# Side-chain replacements in a minibinder against ArsD

The binder covered a surface of ArsD, the arsenical resistance operon trans-acting repressor from Eubacterium, formed mostly by loops and short helices. Nonpolar side chains, including a tryptophan, lay beside polar and acidic ones.

Target sequence: MGMAEINIYETTLNHNGEQGIIDFNVLLKAFQNAGITINVFNIWDNPSLMTEVRPVEQVLLQEGVEAMPITVVGGEIWKKGAYPDYSELMMWSAKTE

Starting binder, 66 residues: MTKAEKLYEEHPEEIEFLLKVFGSRKDLEKAFQSEEVLNQAAKRWGEDPEELKKLIEKLIEEYFKN

Predicted starting complex, target first:
Amino acid sequence: MGMAEINIYETTLNHNGEQGIIDFNVLLKAFQNAGITINVFNIWDNPSLMTEVRPVEQVLLQEGVEAMPITVVGGEIWKKGAYPDYSELMMWSAKTE
Amino acid sequence: MTKAEKLYEEHPEEIEFLLKVFGSRKDLEKAFQSEEVLNQAAKRWGEDPEELKKLIEKLIEEYFKN
Repeated sequence: MGMAEINIYETTLNHNGEQGIIDFNVLLKAFQNAGITINVFNIWDNPSLMTEVRPVEQVLLQEGVEAMPITVVGGEIWKKGAYPDYSELMMWSAKTE
Repeated sequence: MTKAEKLYEEHPEEIEFLLKVFGSRKDLEKAFQSEEVLNQAAKRWGEDPEELKKLIEKLIEEYFKN
């Protein structure tokens, strides 16, 4: 049984609030310490990576920066426009049961 | 050729993608007010963050001058 890989595509911009980014970093560390694979990809660090994930590229070209952060689970977009919260991360990490 | 034009020519698809995604002068200028954004982009493109800020301001100016 494989665990779902959670990939978050982000910008460093705080269009919808800096507090959300701080709260997410705390959750990120806690889930990673529990052994959950959560990868975070920053558009400014590697923009080409965004173009290689077709659903992410399409959303970004259609909706722009406001679509970020984008959360992809198992190759499909599950959330846009905000970082996942605790309940969402628990739900997505548990789907591989 | 300016340093800004050379940077663009070395990474045309990446820069064009970023310009499209951020979509406006305002959003791009706001992004580069972030020290983290500058540091990340500077590391990727091999520039000093303060020099990159100047280069990006020129690129934004040229892209949106109309």

Initially, binder helix 2 lay against target Ile43, Pro47, Leu60 and their neighbours, while helices 3 and 4 met target Trp44. All structures and effects on binding described here were computed, and only experiments could confirm them.

At each step, a script made replacements in the binder. The variant was compared with the current lead, meaning the best design up to that point, and succeeded it only by ranking better.

## Step 1: p.Leu18Gln, p.Phe22Tyr, p.Asp27Leu and p.Ala41Leu

Together, p.Leu18Gln, p.Phe22Tyr, p.Asp27Leu and p.Ala41Leu ranked far worse than the starting design. Binder Leu18 and Phe22, in helix 2, had covered target Ile43 and Trp44, but the variant could not be placed reliably. Polar groups on this nonpolar patch may have been costly, although no replacement was isolated.

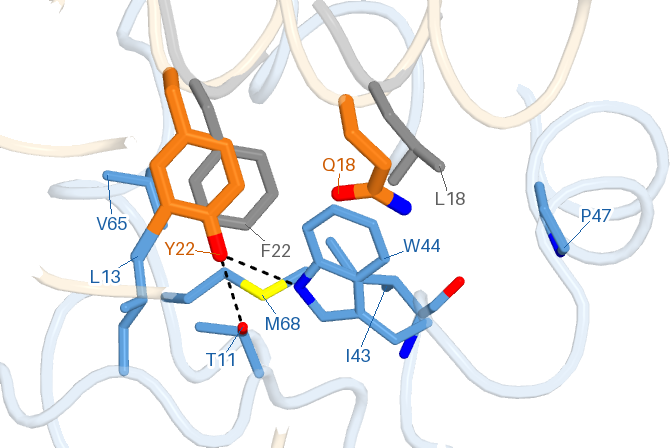
Binder p.Phe22Tyr and p.Leu18Gln near target Ile43, Trp44, Pro47 and Val65, with old side chains gray, new ones orange and target residues blue. These views use one predicted model apiece and draw its polar contacts as dashes; the text goes by what most predictions agree on, which may be fewer bonds.

## Step 2: p.Phe22Lys, p.Asp27Lys, p.Arg44Ile and p.Leu55Ile

The set p.Phe22Lys, p.Asp27Lys, p.Arg44Ile and p.Leu55Ile was predicted to diminish binding greatly, and its pose was uncertain. Lysine put a charge in place of a nonpolar ring. In helix 4, the isoleucine side chain could not reproduce binder Arg44's hydrogen bonds to target Asn46 and the Asp45 backbone. Either might have contributed.

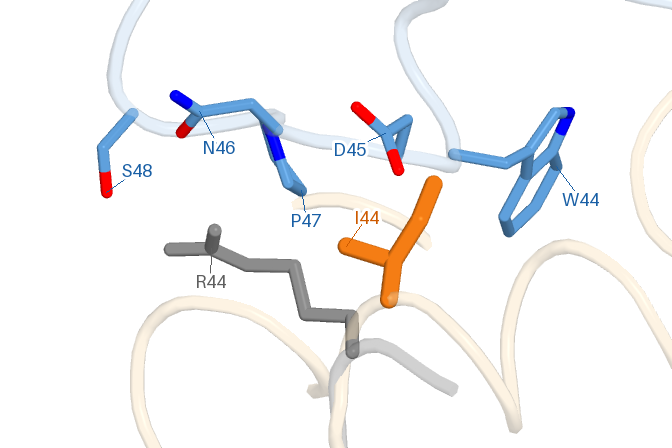
Binder p.Arg44Ile, laid onto the earlier pose, near target Asp45, Asn46 and Pro47.

## Step 3: p.Gln40Arg

On its own, p.Gln40Arg was predicted to boost binding greatly and became the current lead. Binder Gln40, in helix 4, had hydrogen-bonded to target Thr12 and rested on Trp44. Arginine gave up that bond, kept the tryptophan contact, reached target Asn42 and formed a salt bridge with Asp45. Pairing opposite charges probably explained the gain.

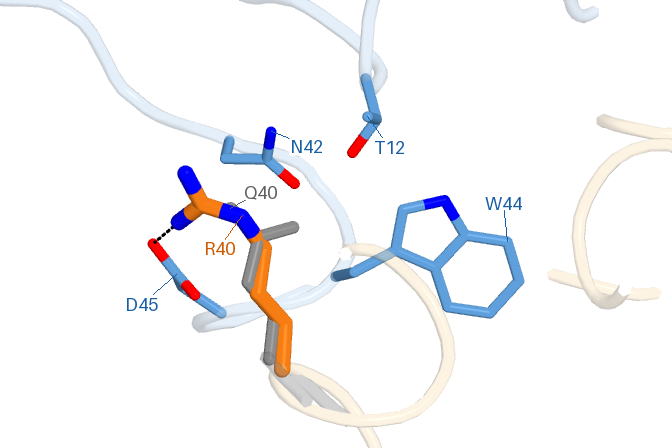
Binder p.Gln40Arg with target Thr12, Asn42, Trp44 and Asp45.

## Step 4: p.Phe32Ala and p.Arg44His

The pair p.Phe32Ala and p.Arg44His ranked worse. Alanine lost the contact that binder Phe32, in helix 3, had made with target Trp44. Histidine traded a hydrogen bond to target Asn46 for one to the Asp45 backbone while staying against Asn46 and Pro47. Removing the phenyl ring seemed the likelier cost.

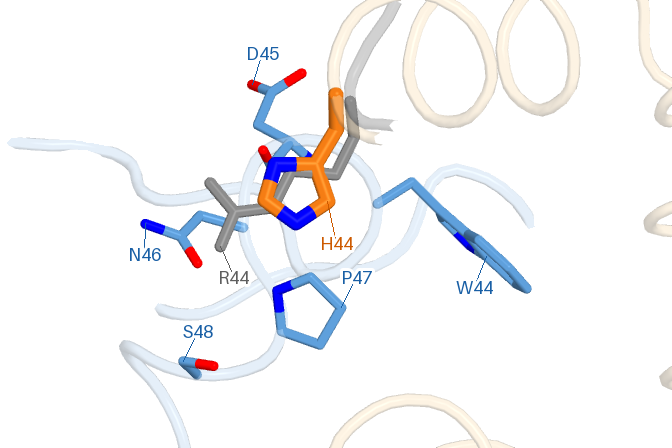
Binder p.Arg44His beside target Asp45, Asn46 and Pro47.

## Step 5: p.Phe32Val and p.Ala41Val

Combining p.Phe32Val with p.Ala41Val sharply diminished predicted binding. Binder Val41, in helix 4, met target Trp44 more fully than alanine had, but Val32 lost touch with it. Hydrogen bonds from binder Glu14 to target Ser48 and from binder Arg44 to target Asn46 also disappeared, suggesting a shifted fit.

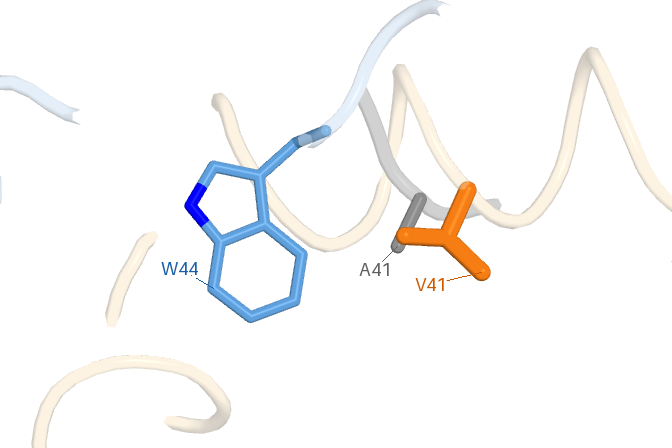
Binder p.Ala41Val beside target Trp44.

## Step 6: p.Ala31Ile and p.Phe32Val

With p.Ala31Ile and p.Phe32Val, the design ranked far worse and had no dependable pose. In helix 3, binder Ala31 had only grazed target Trp44, whereas Phe32 had rested against it. Adjacent β-branched residues, which suit helices poorly, may have disturbed this segment.

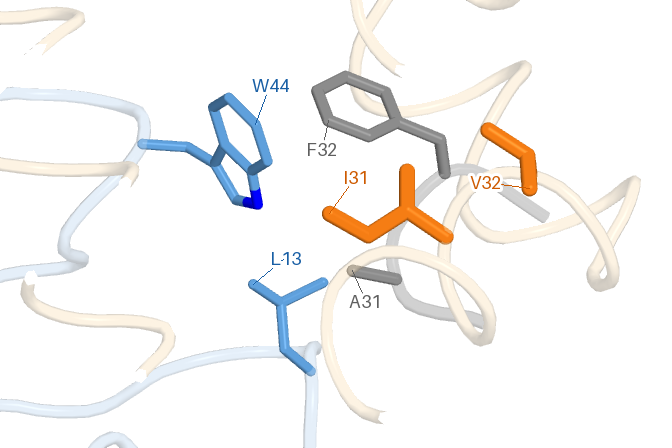
Binder p.Ala31Ile and p.Phe32Val near target Leu13 and Trp44.

## Step 7: p.Val21Ile

The conservative p.Val21Ile ranked worse. This helix 2 position kept its backbone hydrogen bond to target Val65 and its contact with Leu60, but exchanged Gly64 for contacts with Leu61 and Val65. The smaller valine may simply have fitted better beside the glycine.

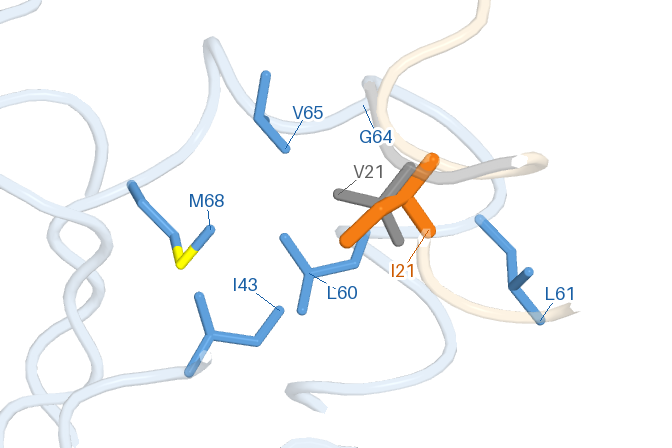
Binder p.Val21Ile among target Leu60, Leu61, Gly64 and Val65.

## Step 8: p.Arg40His and p.Ala41Val

A large drop in predicted binding followed p.Arg40His with p.Ala41Val. Binder His40 hydrogen-bonded to target Asp45, but the salt bridge and the Asn42 contact were gone. Binder Val41 again met target Trp44, and binder Glu14 again lost target Ser48. Histidine, shorter and mostly neutral, probably substituted poorly for arginine, though valine could have shared the blame.

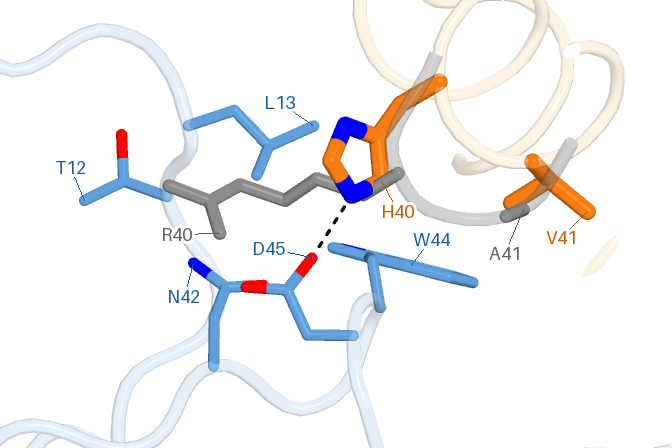
Binder p.Arg40His and p.Ala41Val near target Leu13, Asn42, Trp44 and Asp45.

## Step 9: p.Arg44His and p.Leu59Ile

Predicted binding was essentially unchanged by p.Arg44His with p.Leu59Ile, so the current lead stood. Binder His44 again hydrogen-bonded to the target Asp45 backbone instead of Asn46, while binder position 59, in helix 5, stayed off the interface. This apparent tolerance of histidine pointed to p.Phe32Ala as the liability in step 4.

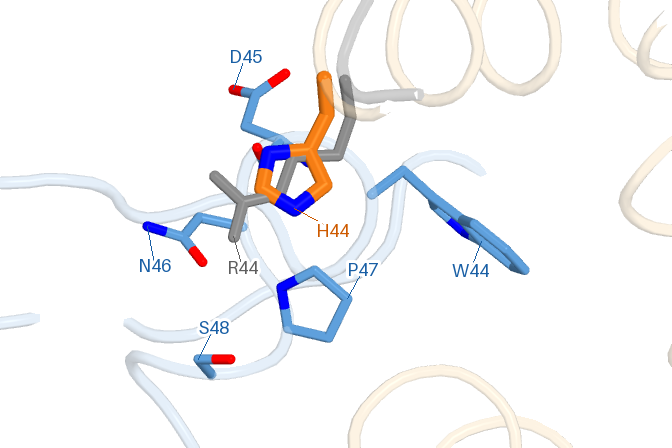
Binder p.Arg44His against target Asp45, Asn46 and Pro47.

## Step 10: p.Arg40Lys and p.Ile56Met

The pair p.Arg40Lys and p.Ile56Met ranked better, and both were carried forward. Binder Lys40 preserved arginine's contacts with target Asn42 and Trp44 and its salt bridge to Asp45. Neither residue at binder position 56, in helix 5, touched the target consistently. The contacts did not explain the gain, and neither replacement could be credited alone.

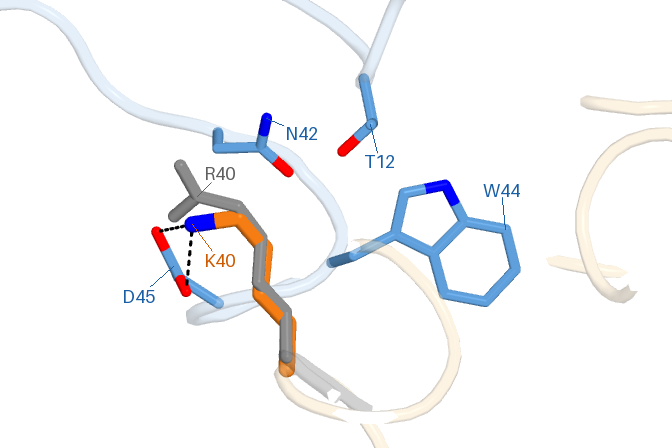
Binder p.Arg40Lys with target Asn42, Trp44 and Asp45.

## Step 11: p.Leu18Ile and p.Arg44His

Introducing p.Leu18Ile and p.Arg44His left the ranking about level, and neither was kept. Binder Ile18 retained target Trp44 and Pro47 but lost Ile43, while binder His44 made its backbone hydrogen bond as before. A nonpolar side chain of similar size appeared adequate at position 18.

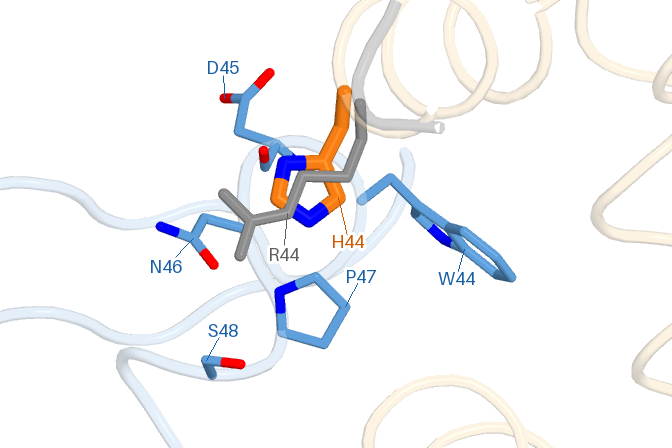
Binder p.Arg44His near target Trp44, Asp45, Asn46 and Pro47.

## Step 12: p.Phe32Tyr

The single replacement p.Phe32Tyr was predicted to diminish binding severely. Unlike phenylalanine, binder Tyr32 made no lasting contact with target Trp44. The added hydroxyl may have been hard to accommodate in the ring's original position, but the contacts gave little explanation for so large an effect.

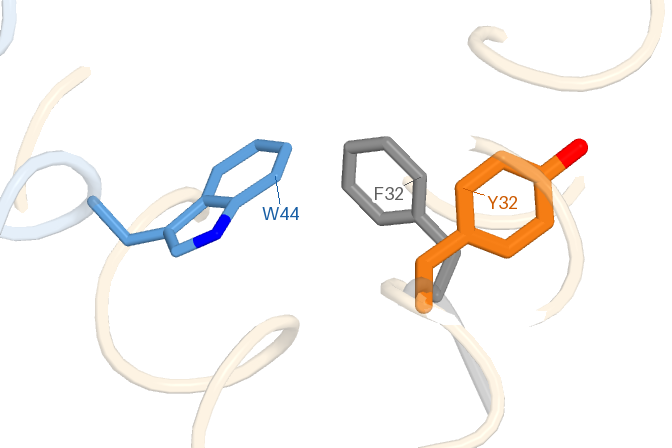
Binder p.Phe32Tyr near target Trp44.

## Step 13: p.Phe22Ile

By itself, p.Phe22Ile ranked far worse. Binder Ile22 still touched target Trp44 and Val65 but no longer reached Ile43. Elsewhere, contacts with target Gly64 and Thr12 and the hydrogen bond to Ser48 were lost. Nonpolar character was apparently insufficient without the ring's size and shape.

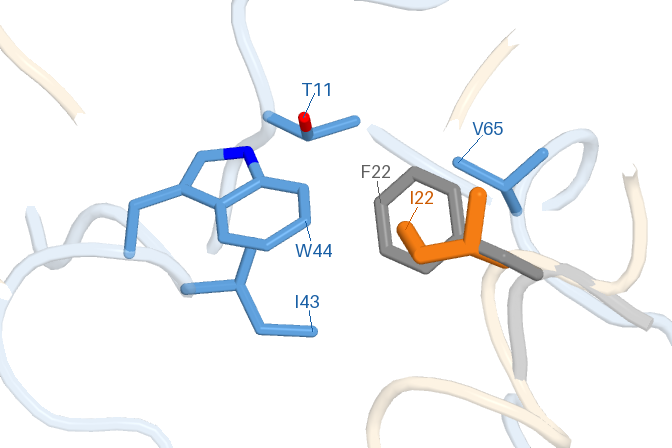
Binder p.Phe22Ile among target Ile43, Trp44 and Val65.

## Step 14: p.Glu14Lys, p.Lys20Glu, p.Phe32Leu and p.Val37Ala

The combination of p.Glu14Lys, p.Lys20Glu, p.Phe32Leu and p.Val37Ala ranked far worse, and no trustworthy complex emerged. The charge reversals in helix 2 affected residues that had hydrogen-bonded to target Ser48 and leaned on Leu61, respectively. The other replacements shrank side chains adjoining target Trp44. Their individual effects could not be separated.

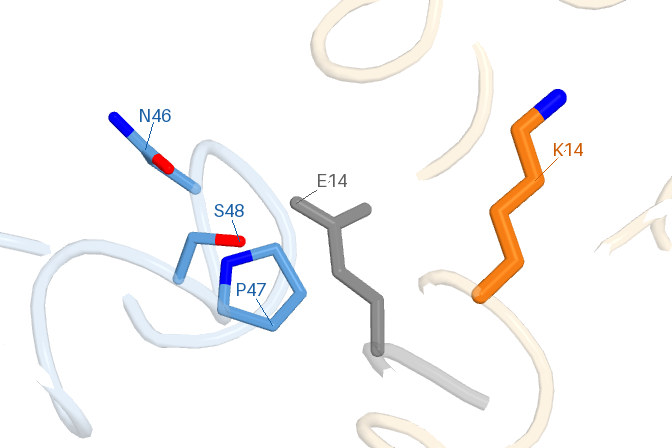
Binder p.Glu14Lys, laid onto the earlier pose, near target Asn46, Pro47 and Ser48.

## Step 15: p.Leu18Phe, p.Leu28Asp, p.Ala31Val and p.Glu36Gln

Predicted binding fell steeply with p.Leu18Phe, p.Leu28Asp, p.Ala31Val and p.Glu36Gln, and the binder's placement became unreliable. Phenylalanine may have crowded the space that binder Leu18 had filled against target Ile43, Trp44 and Pro47. Binder Leu28, in helix 3, had no regular target contact, so a charge there might instead have unsettled the fold.

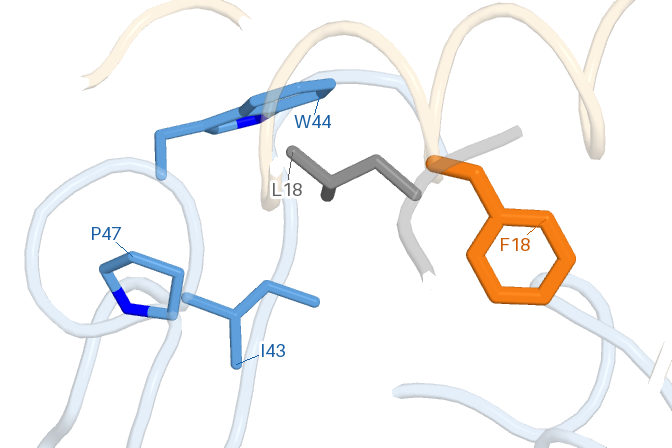
Binder p.Leu18Phe beside target Ile43, Trp44 and Pro47.

## Step 16: p.Lys20Arg, p.Phe22Asn, p.Glu36Asp and p.Ala41Gly

The variant carrying p.Lys20Arg, p.Phe22Asn, p.Glu36Asp and p.Ala41Gly ranked far worse. Binder Arg20 kept target Leu61, but binder Asn22 lost target Ile43. In helix 4, the shortened Asp36 only brushed target Thr12, and glycine may have loosened the helix. Given step 13, losing Phe22 was a plausible cause.

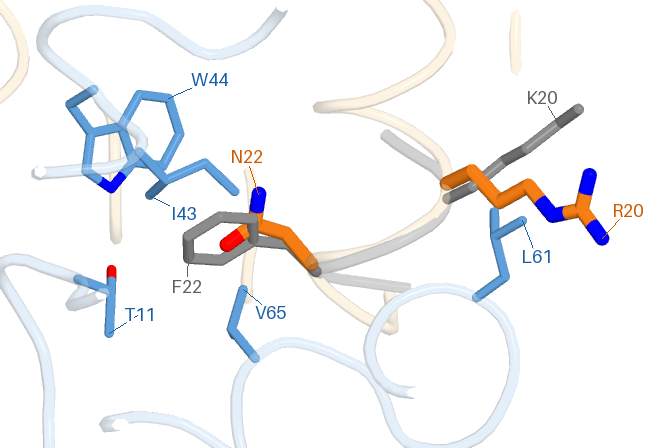
Binder p.Phe22Asn and p.Lys20Arg near target Ile43, Trp44, Leu61 and Val65.

## Step 17: p.Phe22Ala

Alone, p.Phe22Ala was predicted to diminish binding greatly. Binder Ala22 lost target Ile43 and Trp44 and scarcely reached Val65. Binder Glu14 lost target Ser48, and binder Asp27 came near the like-charged target Glu66. The ring had probably both filled the patch and held the binder in register.

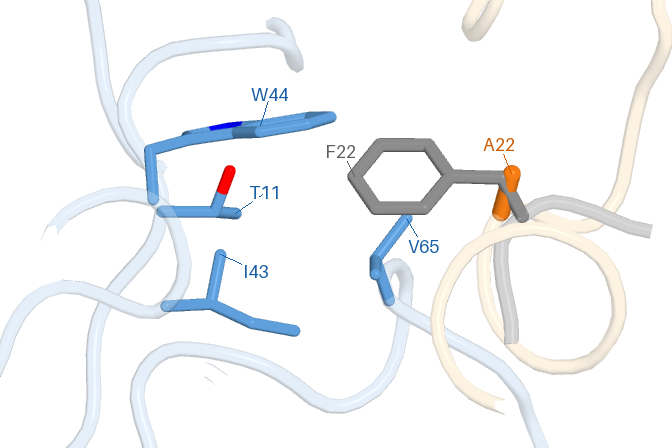
Binder p.Phe22Ala near target Ile43, Trp44 and Val65.

## Step 18: p.Ala31Glu and p.Arg44His

The pair p.Ala31Glu and p.Arg44His ranked about even with the current lead and was not retained. Where alanine had hardly touched target Trp44, binder Glu31 hydrogen-bonded to it and also reached target Leu13. Binder His44 behaved as before. The cost of desolvating a carboxylate may have offset the new contacts.

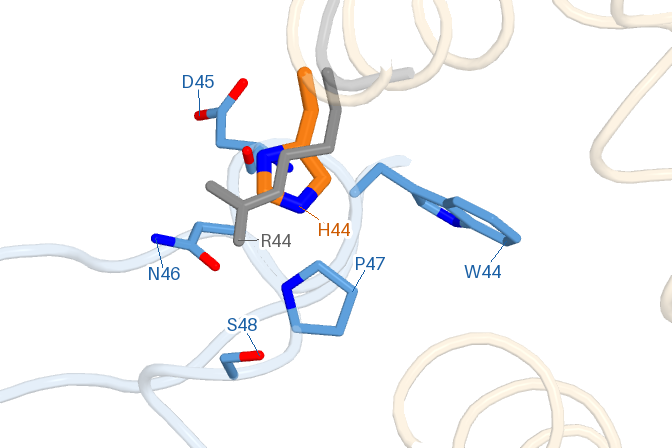
Binder p.Arg44His alongside target Asp45, Asn46 and Pro47.

## Step 19: p.Leu18Ile, p.Ala31Glu, p.Phe32Arg and p.Arg44His

Together, p.Leu18Ile, p.Ala31Glu, p.Phe32Arg and p.Arg44His were predicted to boost binding and became the current lead. Binder Ile18 contacted target Ile43, Trp44 and Pro47, and binder His44 bonded to the target Asp45 backbone. Binder Glu31 hydrogen-bonded to target His15 as well as Trp44, and binder Asp27 also reached His15.

Binder Arg32 had no stable target contact, so phenylalanine's contact with target Trp44 was dispensable in this setting. Perhaps the new contacts of helix 3 compensated. The other replacements had appeared in neutral pairs, but p.Phe32Arg was never isolated, and the gain belonged to the combination.

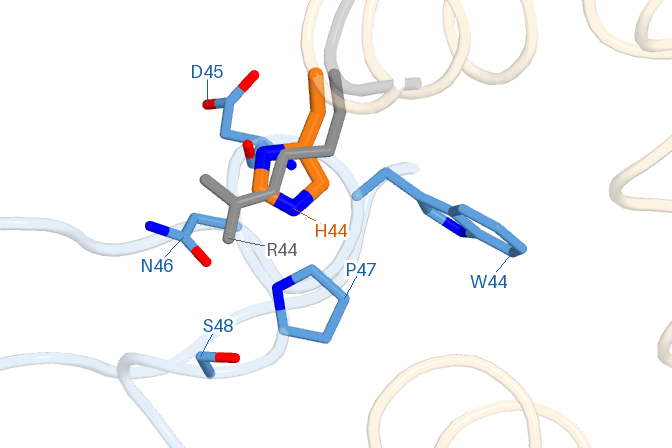
Binder p.Arg44His with target Trp44, Asp45, Asn46, Pro47 and Ser48.

## The final design

The step 19 variant was the best overall, ranking far better than the start, with a confidently predicted interface. It carried p.Leu18Ile, p.Ala31Glu, p.Phe32Arg, p.Gln40Lys, p.Arg44His and p.Ile56Met. In this model, binder Ala41, Trp45 and Met56 also lay against target Trp44.

Final sequence: MTKAEKLYEEHPEEIEFILKVFGSRKDLEKERQSEEVLNKAAKHWGEDPEELKKLMEKLIEEYFKN

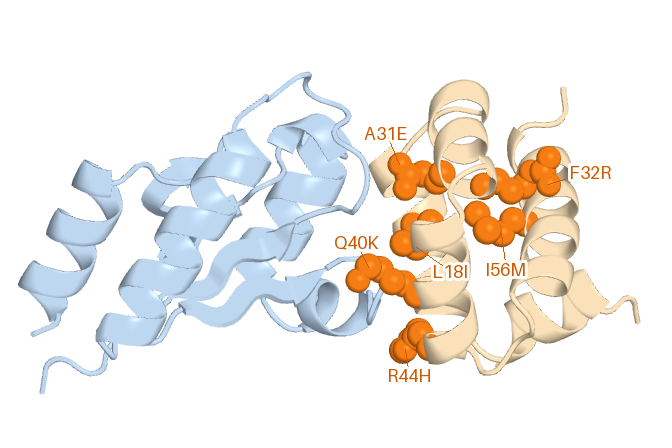
The final complex, with the target pale blue, the binder pale orange and side chains that differ from the start as orange spheres.

## What the predictions favored

The predictions favored a binder that enclosed target Trp44 and covered the nonpolar surface beside it. In helix 2, this meant phenylalanine at position 22, leucine or isoleucine at 18, and valine rather than isoleucine at 21. Binder Phe17, never varied, spanned target Ile43, Met50, Leu60 and Leu61, and every lead kept binder Glu14's hydrogen bond to target Ser48.

In helix 4, a long, positively charged side chain at position 40, arginine or lysine, was favored opposite target Asp45. Position 44 accepted arginine or histidine, both hydrogen-bond donors. In helix 3, Glu31 reached target His15 and Trp44, but improved the ranking only within the final combination.

The clearest things to avoid were smaller side chains at binder position 22 and tyrosine at 32. Alanine, valine and leucine at 32, histidine at 40 and any replacement of Ala41 appeared only in poorer variants, though always alongside other changes.